# Fitting a minibinder to a bacterial phycobilisome protein

A phenylalanine sits on one of the helices of this bacterial phycobilisome protein, in a binding site rich in leucines and dotted with charged side chains. Our 64-residue minibinder meets that site with three helices.

Target sequence: MLTQLRELSIAADGRYLRDEELQFMETYLASFDLRLSAYRKIQAAEAQIIRDVEMKMRALDPYLLMRGVEDFSNKWKADTVRVLRLSALAMLLDDEQRYKDRFLYWFQTLMRAFRTQRSCEATYRFLQEVIANYLTPEETKLIRPILETNRTLLGLN

Starting binder: MKKSKESKVAKALMLIIKTNFPNFSEKNLEKIESVIRKALKKHNVSISSKKAFIELQKIVDEEF

The two are predicted to dock like this:
Amino acid sequence: MLTQLRELSIAADGRYLRDEELQFMETYLASFDLRLSAYRKIQAAEAQIIRDVEMKMRALDPYLLMRGVEDFSNKWKADTVRVLRLSALAMLLDDEQRYKDRFLYWFQTLMRAFRTQRSCEATYRFLQEVIANYLTPEETKLIRPILETNRTLLGLN
Amino acid sequence: MKKSKESKVAKALMLIIKTNFPNFSEKNLEKIESVIRKALKKHNVSISSKKAFIELQKIVDEEF
């Protein structure tokens, strides 16, 4: 929503807006109560979601939460919480591009430097599986594209 | 004068738009607000959205 408004503010400089150019605002507002419901549920279940993902990570391969012999799980939890919160915000704003530009591309570079792509792929695959247990199917559809973008950009690049 | 639900929610969203996109003319801001008010009424958007937009305005202000 905000990226589209920014682009529109530039494109409409010195002229009157057309109705067609504002259709995205109606589409956004039509879905807003559903987005807010999903956002509130994710906030309320954050700790449970992270614990459920951690359990799946440990069941798959405990070494995914290790850095050599060192337990990396606290840093992993902090990173996963941050990604979850920003993903939920991107869903609430309907603005994946802003999320990518302000955070995800930079975070991808960081995860590549630490060679954590295998851990990221598993994390953001499991996050999609887990989050569906806390949302309705309609709410899950709102956030799933953003969560899949996390898996591909952080886990496969 | 009694303010509508749509008016309260629309004001919260328009604050975000005015603060973050100062290039919009006054005439264009009026059109944007009119579209928002019509959409909020058409889709019966909850009054709880006012608080959500106020919270969002704080987050967006910190990023700009």

All structures here are computed rather than measured, as is every verdict on whether a change strengthens binding, weakens it or leaves it alone.

The phenylalanine is target F32, and the binder's third helix rests against it. The second helix follows the target from R15 to A30, while the first helix and the loop after it cover target L2 to S9. Each mutant is built from and compared with the incumbent, the best binder so far.

## I16L, N28Q and F64L

Q: What do I16L, N28Q and F64L do to the starting design?

A: They bring a predicted gain, making this mutant the incumbent. In helix 2, N28 hydrogen-bonds to the backbone of target R15 and L17, whereas the longer glutamine reaches that of A12 and R15. Position 16 in helix 1 stays marginal, and the terminal leucine only grazes target R102, where phenylalanine rested. Glutamine may fit the target's loop better, but no change is isolated.

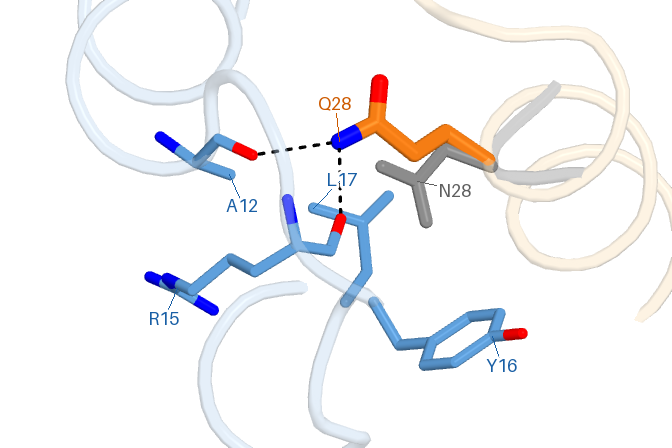
N28Q, with the old side chain gray, the new one orange, and target A12, R15, Y16 and L17 blue. Dashes in these pictures mark polar contacts in a single prediction; the description keeps to bonds found in a majority of the models.

## A52G and I59L

Q: How does helix 3 take A52G and I59L?

A: Predicted binding holds about level, so the incumbent stays. Glycine gives up most of alanine's contact with target F32 and L36, while L59 keeps target L89 and adds Y39. The effects may cancel, or both may be small.

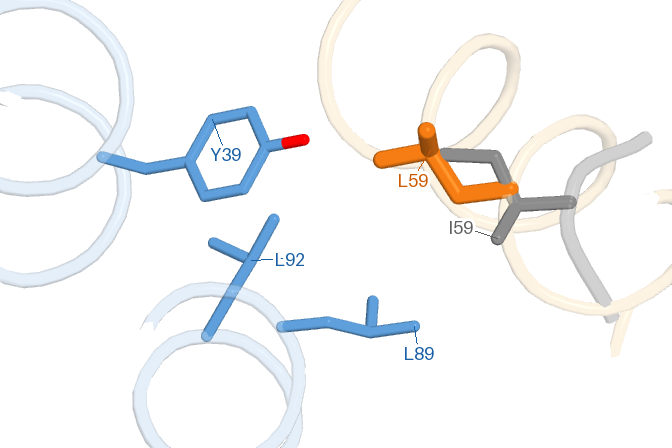
I59L beside target Y39, L89 and L92.

## L13Y, F21Y and V35L

Q: What comes of combining L13Y, F21Y and V35L?

A: A large predicted loss. In helix 1, Y13 keeps target L29 and adds M1 and M25. Loop residue Y21 retains phenylalanine's neighbours and hydrogen-bonds to the backbone of target L2, while position 35 in helix 2 still meets target L22. Placing hydroxyls among these greasy side chains may cost more than the new bond repays.

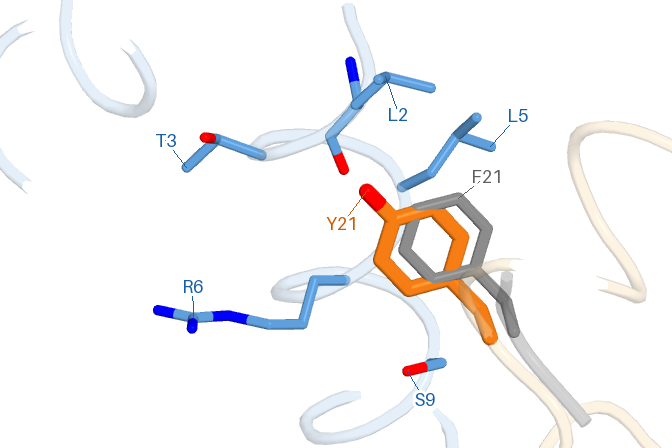
F21Y among target L2, T3, L5, R6 and S9.

## F21Y, A39G and L40Q

Q: And if F21Y comes with A39G and L40Q?

A: Again the predicted loss is large. Y21 makes the same backbone bond. In helix 2, A39 and L40 both lay against target L29, which their replacements scarcely reach, and binder H43 loses its hydrogen bond to target E26. Tyrosine is a shared suspect, though uncovering L29 could matter as much.

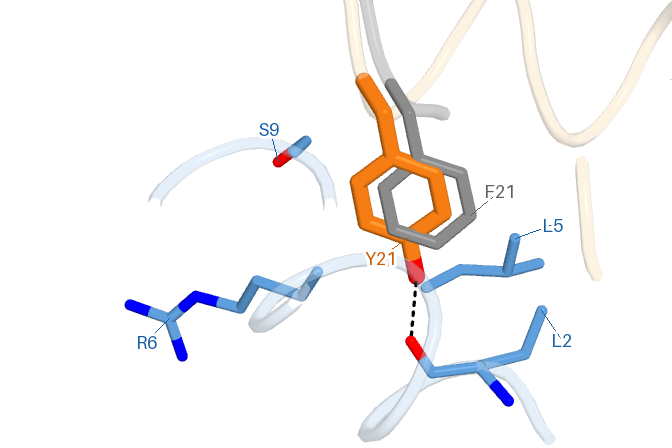
F21Y with target L2, L5, R6 and S9.

## K38R and S49A

Q: Where do K38R and S49A take the design?

A: To a predicted gain, and both changes join the incumbent. Position 38 in helix 2 has no lasting target contact either way. In helix 3, A49 stays against target F32 but gives up serine's hydrogen bond to target D33. Alanine favors helices and suits an aromatic neighbour, which may help, although arginine's share is unknown.

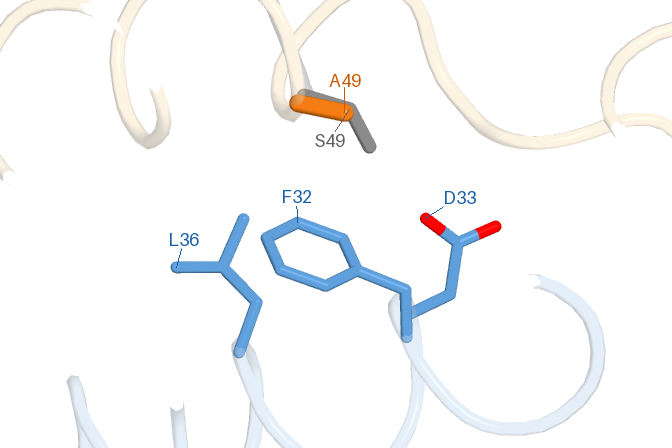
S49A next to target F32, D33 and L36.

## V9I, I59L and E63N

Q: Do V9I, I59L and E63N shift the balance?

A: The prediction hardly moves, and the incumbent remains. Position 9 in helix 1 stays off the interface, and L59 meets target L89 as isoleucine did. Late in helix 3, N63 loses glutamate's salt bridges to target R98 and R102, suggesting that those pairs add little overall.

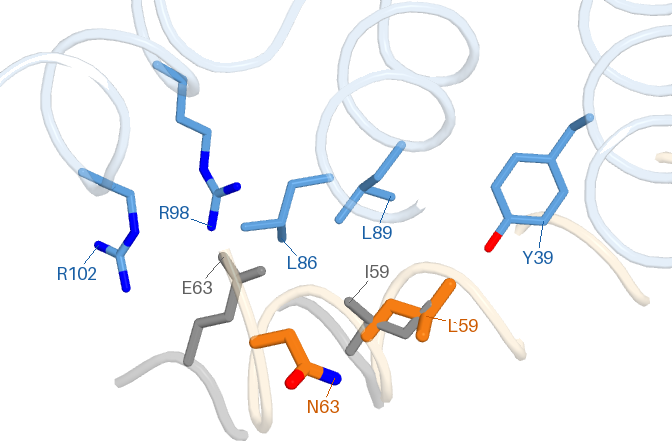
E63N and I59L with target Y39, L86, L89, R98 and R102.

## R37K and A52G

Q: What happens with R37K and A52G?

A: It is a predicted tie. Neither residue at position 37 in helix 2 engages the target steadily. G52 again loosens contact with target F32 and L36, but binder L56 now reaches F32, perhaps compensating.

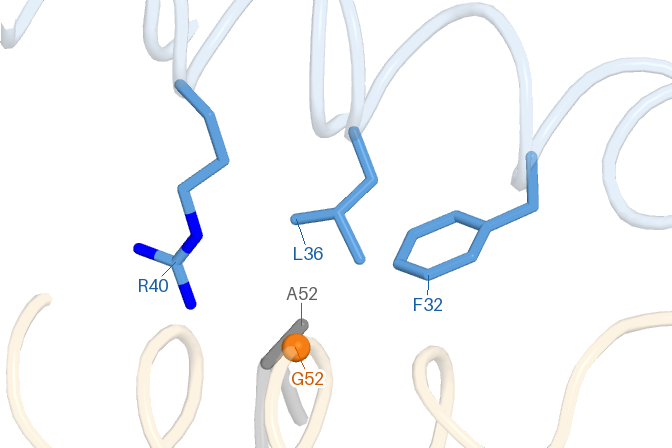
A52G facing target F32, L36 and R40.

## S4E and S48E

Q: How does the binder fare with S4E and S48E?

A: It suffers a large predicted loss. Position 4, in the opening loop, stays clear of the target. S48 in helix 3 brushes target L36, and glutamate adds only a faint touch of R40. The contacts do not explain this result.

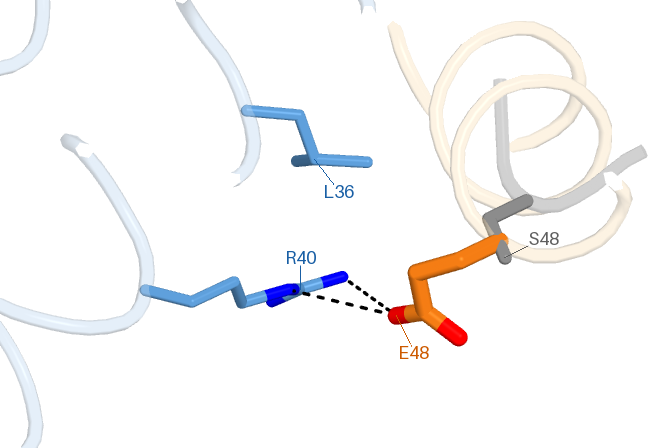
S48E near target L36 and R40.

## K3E and E63N

Q: What about K3E alongside E63N?

A: Predicted binding is essentially unchanged. The charge reversal falls in the opening loop, with no steady target partner. N63 again forfeits the salt bridges to target R98 and R102, another sign that they are dispensable.

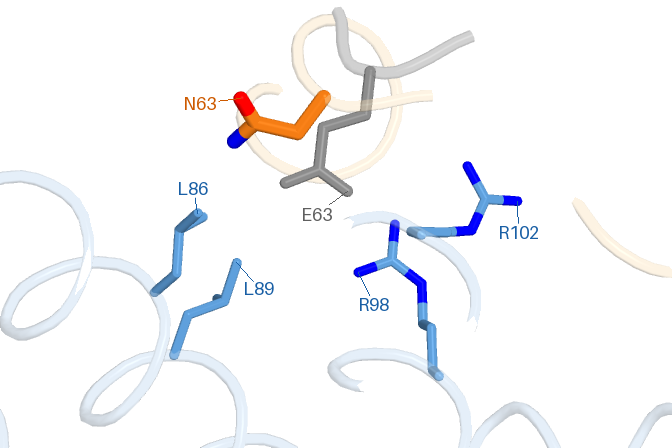
E63N beside target L86, L89, R98 and R102.

## A52G and I59L, revisited

Q: Do A52G and I59L behave differently now that the binder carries R38 and A49?

A: No, the pair is still neutral in the prediction. As before, glycine withdraws from target F32 and L36, and leucine adds target Y39 to the existing L89 contact.

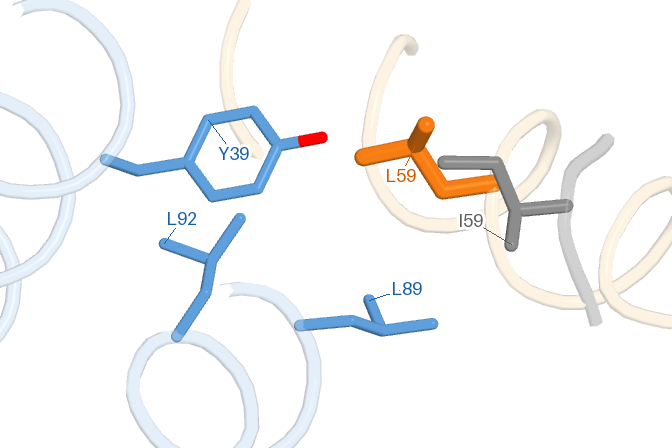
I59L against target Y39, L89 and L92.

## N20H and N23G

Q: What is the effect of N20H and N23G?

A: There is no clear predicted gain or loss. These positions, in helix 1 and the following loop, lack steady target contacts before and after. Binder L13 slips off target L29 without evident cost.

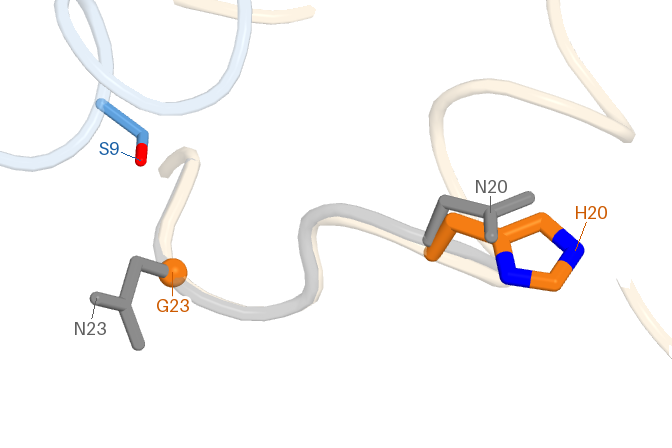
N23G and N20H with target S9.

## N20H, F21V and A52G

Q: How do N20H, F21V and A52G work together?

A: They produce a predicted loss. The smaller V21 keeps target L5 and R6 but lets go of L2, which H20 now touches. G52 again thins the contact with target F32 and L36. Since N20H and A52G were tolerated in other company, suspicion falls on valine or on the combination.

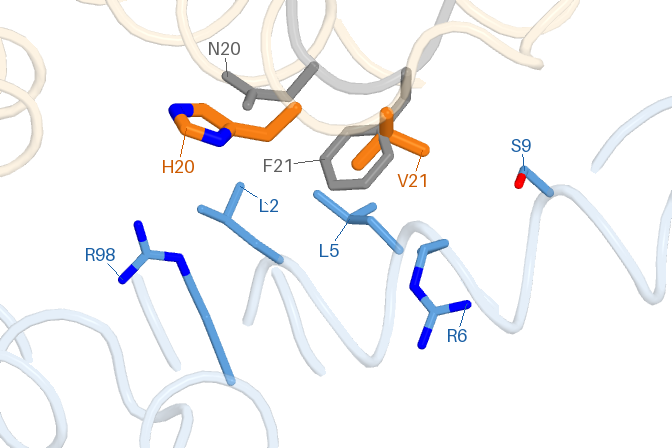
F21V and N20H among target L2, L5, R6, S9 and R98.

## F24W, A49Y and A52M

Q: What do the larger side chains of F24W, A49Y and A52M bring?

A: A large loss is predicted. Loop residue W24 adds target L17 to L5, L8 and S9. Y49 keeps target F32 and hydrogen-bonds to D33, while M52 keeps target L36 but leaves F32. Nearby, binder S46 loses its backbone bond to target D33, and binder E55 its salt bridge to target R40. The bulk may unseat helix 3.

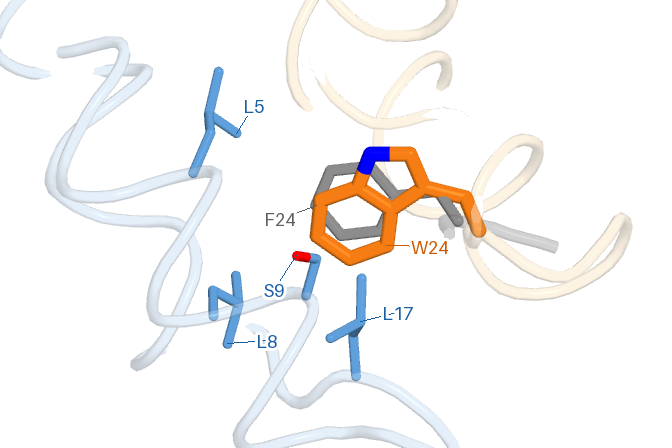
F24W with target L5, L8, S9 and L17.

## F21V and A52G

Q: How do F21V and A52G fare without N20H?

A: They roughly match the incumbent in predicted binding. V21 still releases target L2, and G52 still only skims target F32 and L36. Binder N20, however, now meets target L2 and makes a backbone hydrogen bond with R6. Histidine thus appears to tip the earlier combination into a loss, perhaps because asparagine better covers for the missing ring.

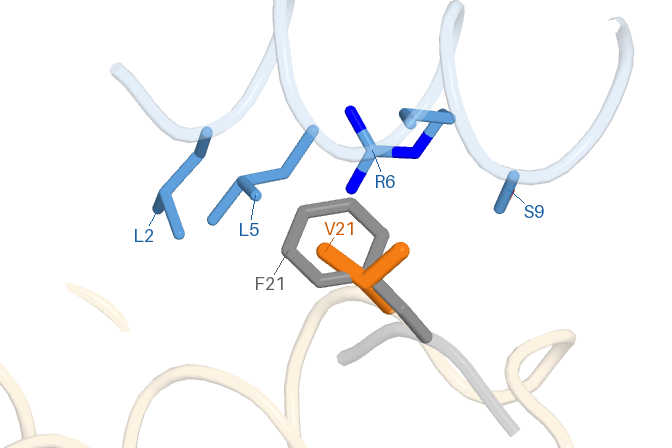
F21V beside target L2, L5, R6 and S9.

## L40I and E63Q

Q: Do L40I and E63Q make a difference?

A: Little, by the prediction. Isoleucine preserves leucine's nonpolar contact with target L29. Q63 replaces the salt bridges with a hydrogen bond to target R98 and keeps the backbone bond to R102, so a neutral side chain seems adequate.

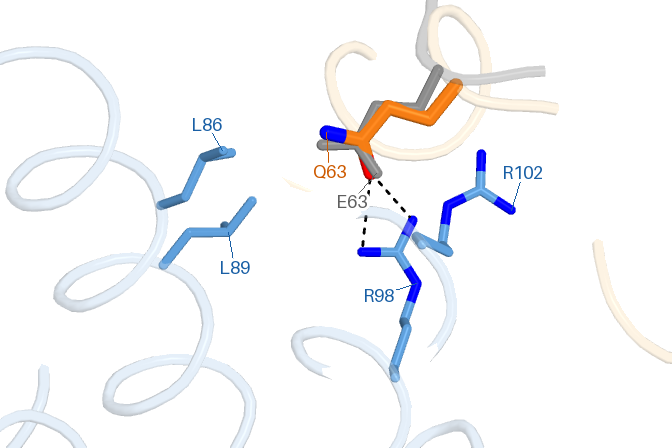
E63Q near target L86, L89, R98 and R102.

## K42I and S48T

Q: What follows from K42I and S48T?

A: Computed binding stays about the same. In helix 2, I42 abandons lysine's salt bridge to target E26, which therefore looks optional. Threonine, small and uncharged like serine, likewise just brushes target L36.

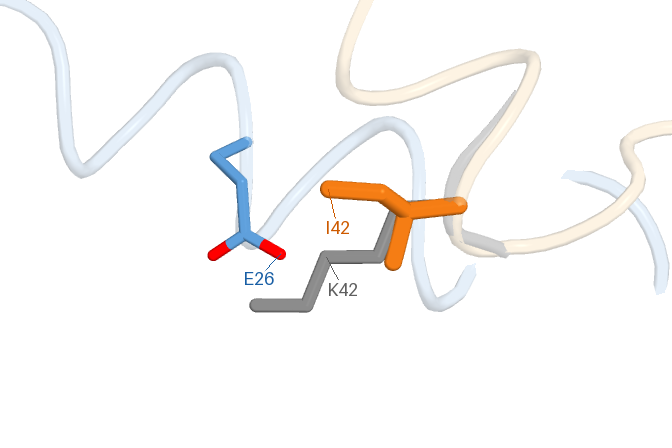
K42I opposite target E26.

## N23R and F24Y

Q: How does the loop after helix 1 respond to N23R and F24Y?

A: With a predicted draw. Unlike asparagine, R23 engages target S9 and I10 and forms a salt bridge with D13. Y24 stays against target L8 and S9 and hydrogen-bonds to the backbone of L5 and S9. These polar contacts may merely repay the cost of shedding water.

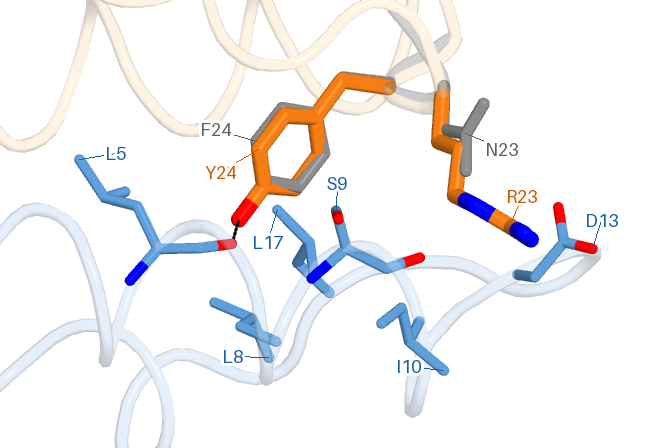
F24Y and N23R with target L5, L8, S9, I10, D13 and L17.

## V35A and K42E

Q: What do V35A and K42E do in helix 2?

A: They leave predicted binding much as it was. Alanine still reaches target L22. E42 turns the salt bridge with target E26 into a meeting of like charges, and binder H43 loses its bond to E26. Added contacts from binder K31 to target L17, R18 and D19 may offset this.

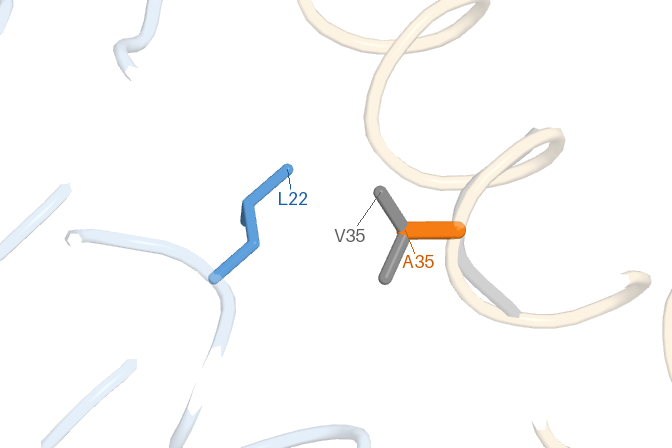
V35A against target L22.

## R37K, I59L and E63N

Q: What results from R37K, I59L and E63N together?

A: No appreciable predicted difference, so the incumbent stands. Position 37 remains off the interface, L59 retains target L89, and N63 drops the salt bridges to target R98 and R102. Binder V60 picks up target L2 and L93, possibly making up some ground.

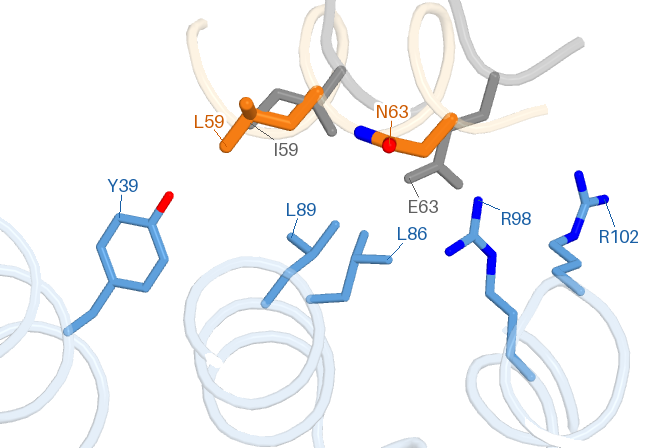
E63N and I59L beside target Y39, L86, L89, R98 and R102.

## What this target wants

The best design carries I16L, N28Q, K38R, S49A and F64L, which together give a large predicted gain over the start and a confidently modelled interface.

Final binder: MKKSKESKVAKALMLLIKTNFPNFSEKQLEKIESVIRRALKKHNVSISAKKAFIELQKIVDEEL

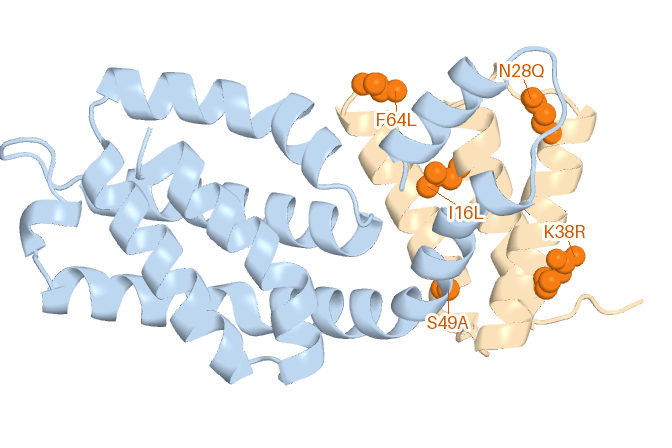
The final complex, with the target pale blue, the binder pale orange and side chains that differ from the start as orange spheres.

The predictions favor a largely nonpolar binding face. Binder I17, F21 and F24 cover target L2, L5 and L8. Binder L13, I32, V35, I36, A39 and L40 follow target L22, M25 and L29. Binder A49, A52 and F53 surround target F32, while L56 and I59 meet target L89, L92 and L93. Several of these positions never vary, so their roles rest on the modelled structure alone.

Within that face, the favored binders have small residues near target F32: alanine at 49, and alanine or glycine at 52. They have leucine or isoleucine at 40 and 59, phenylalanine or tyrosine at 24, and a glutamine at 28 that bonds to the target's backbone. Phenylalanine is the safest choice at 21, with valine tolerated alongside N20. The salt bridges from positions 42 and 63 appear negotiable.

The predictions argue against tyrosine at 13 or 21, H20 paired with V21, G39 with Q40, combined bulk at 24, 49 and 52, and glutamates at 4 and 48. Each warning comes from changes made together, so it applies most firmly to the combinations tried.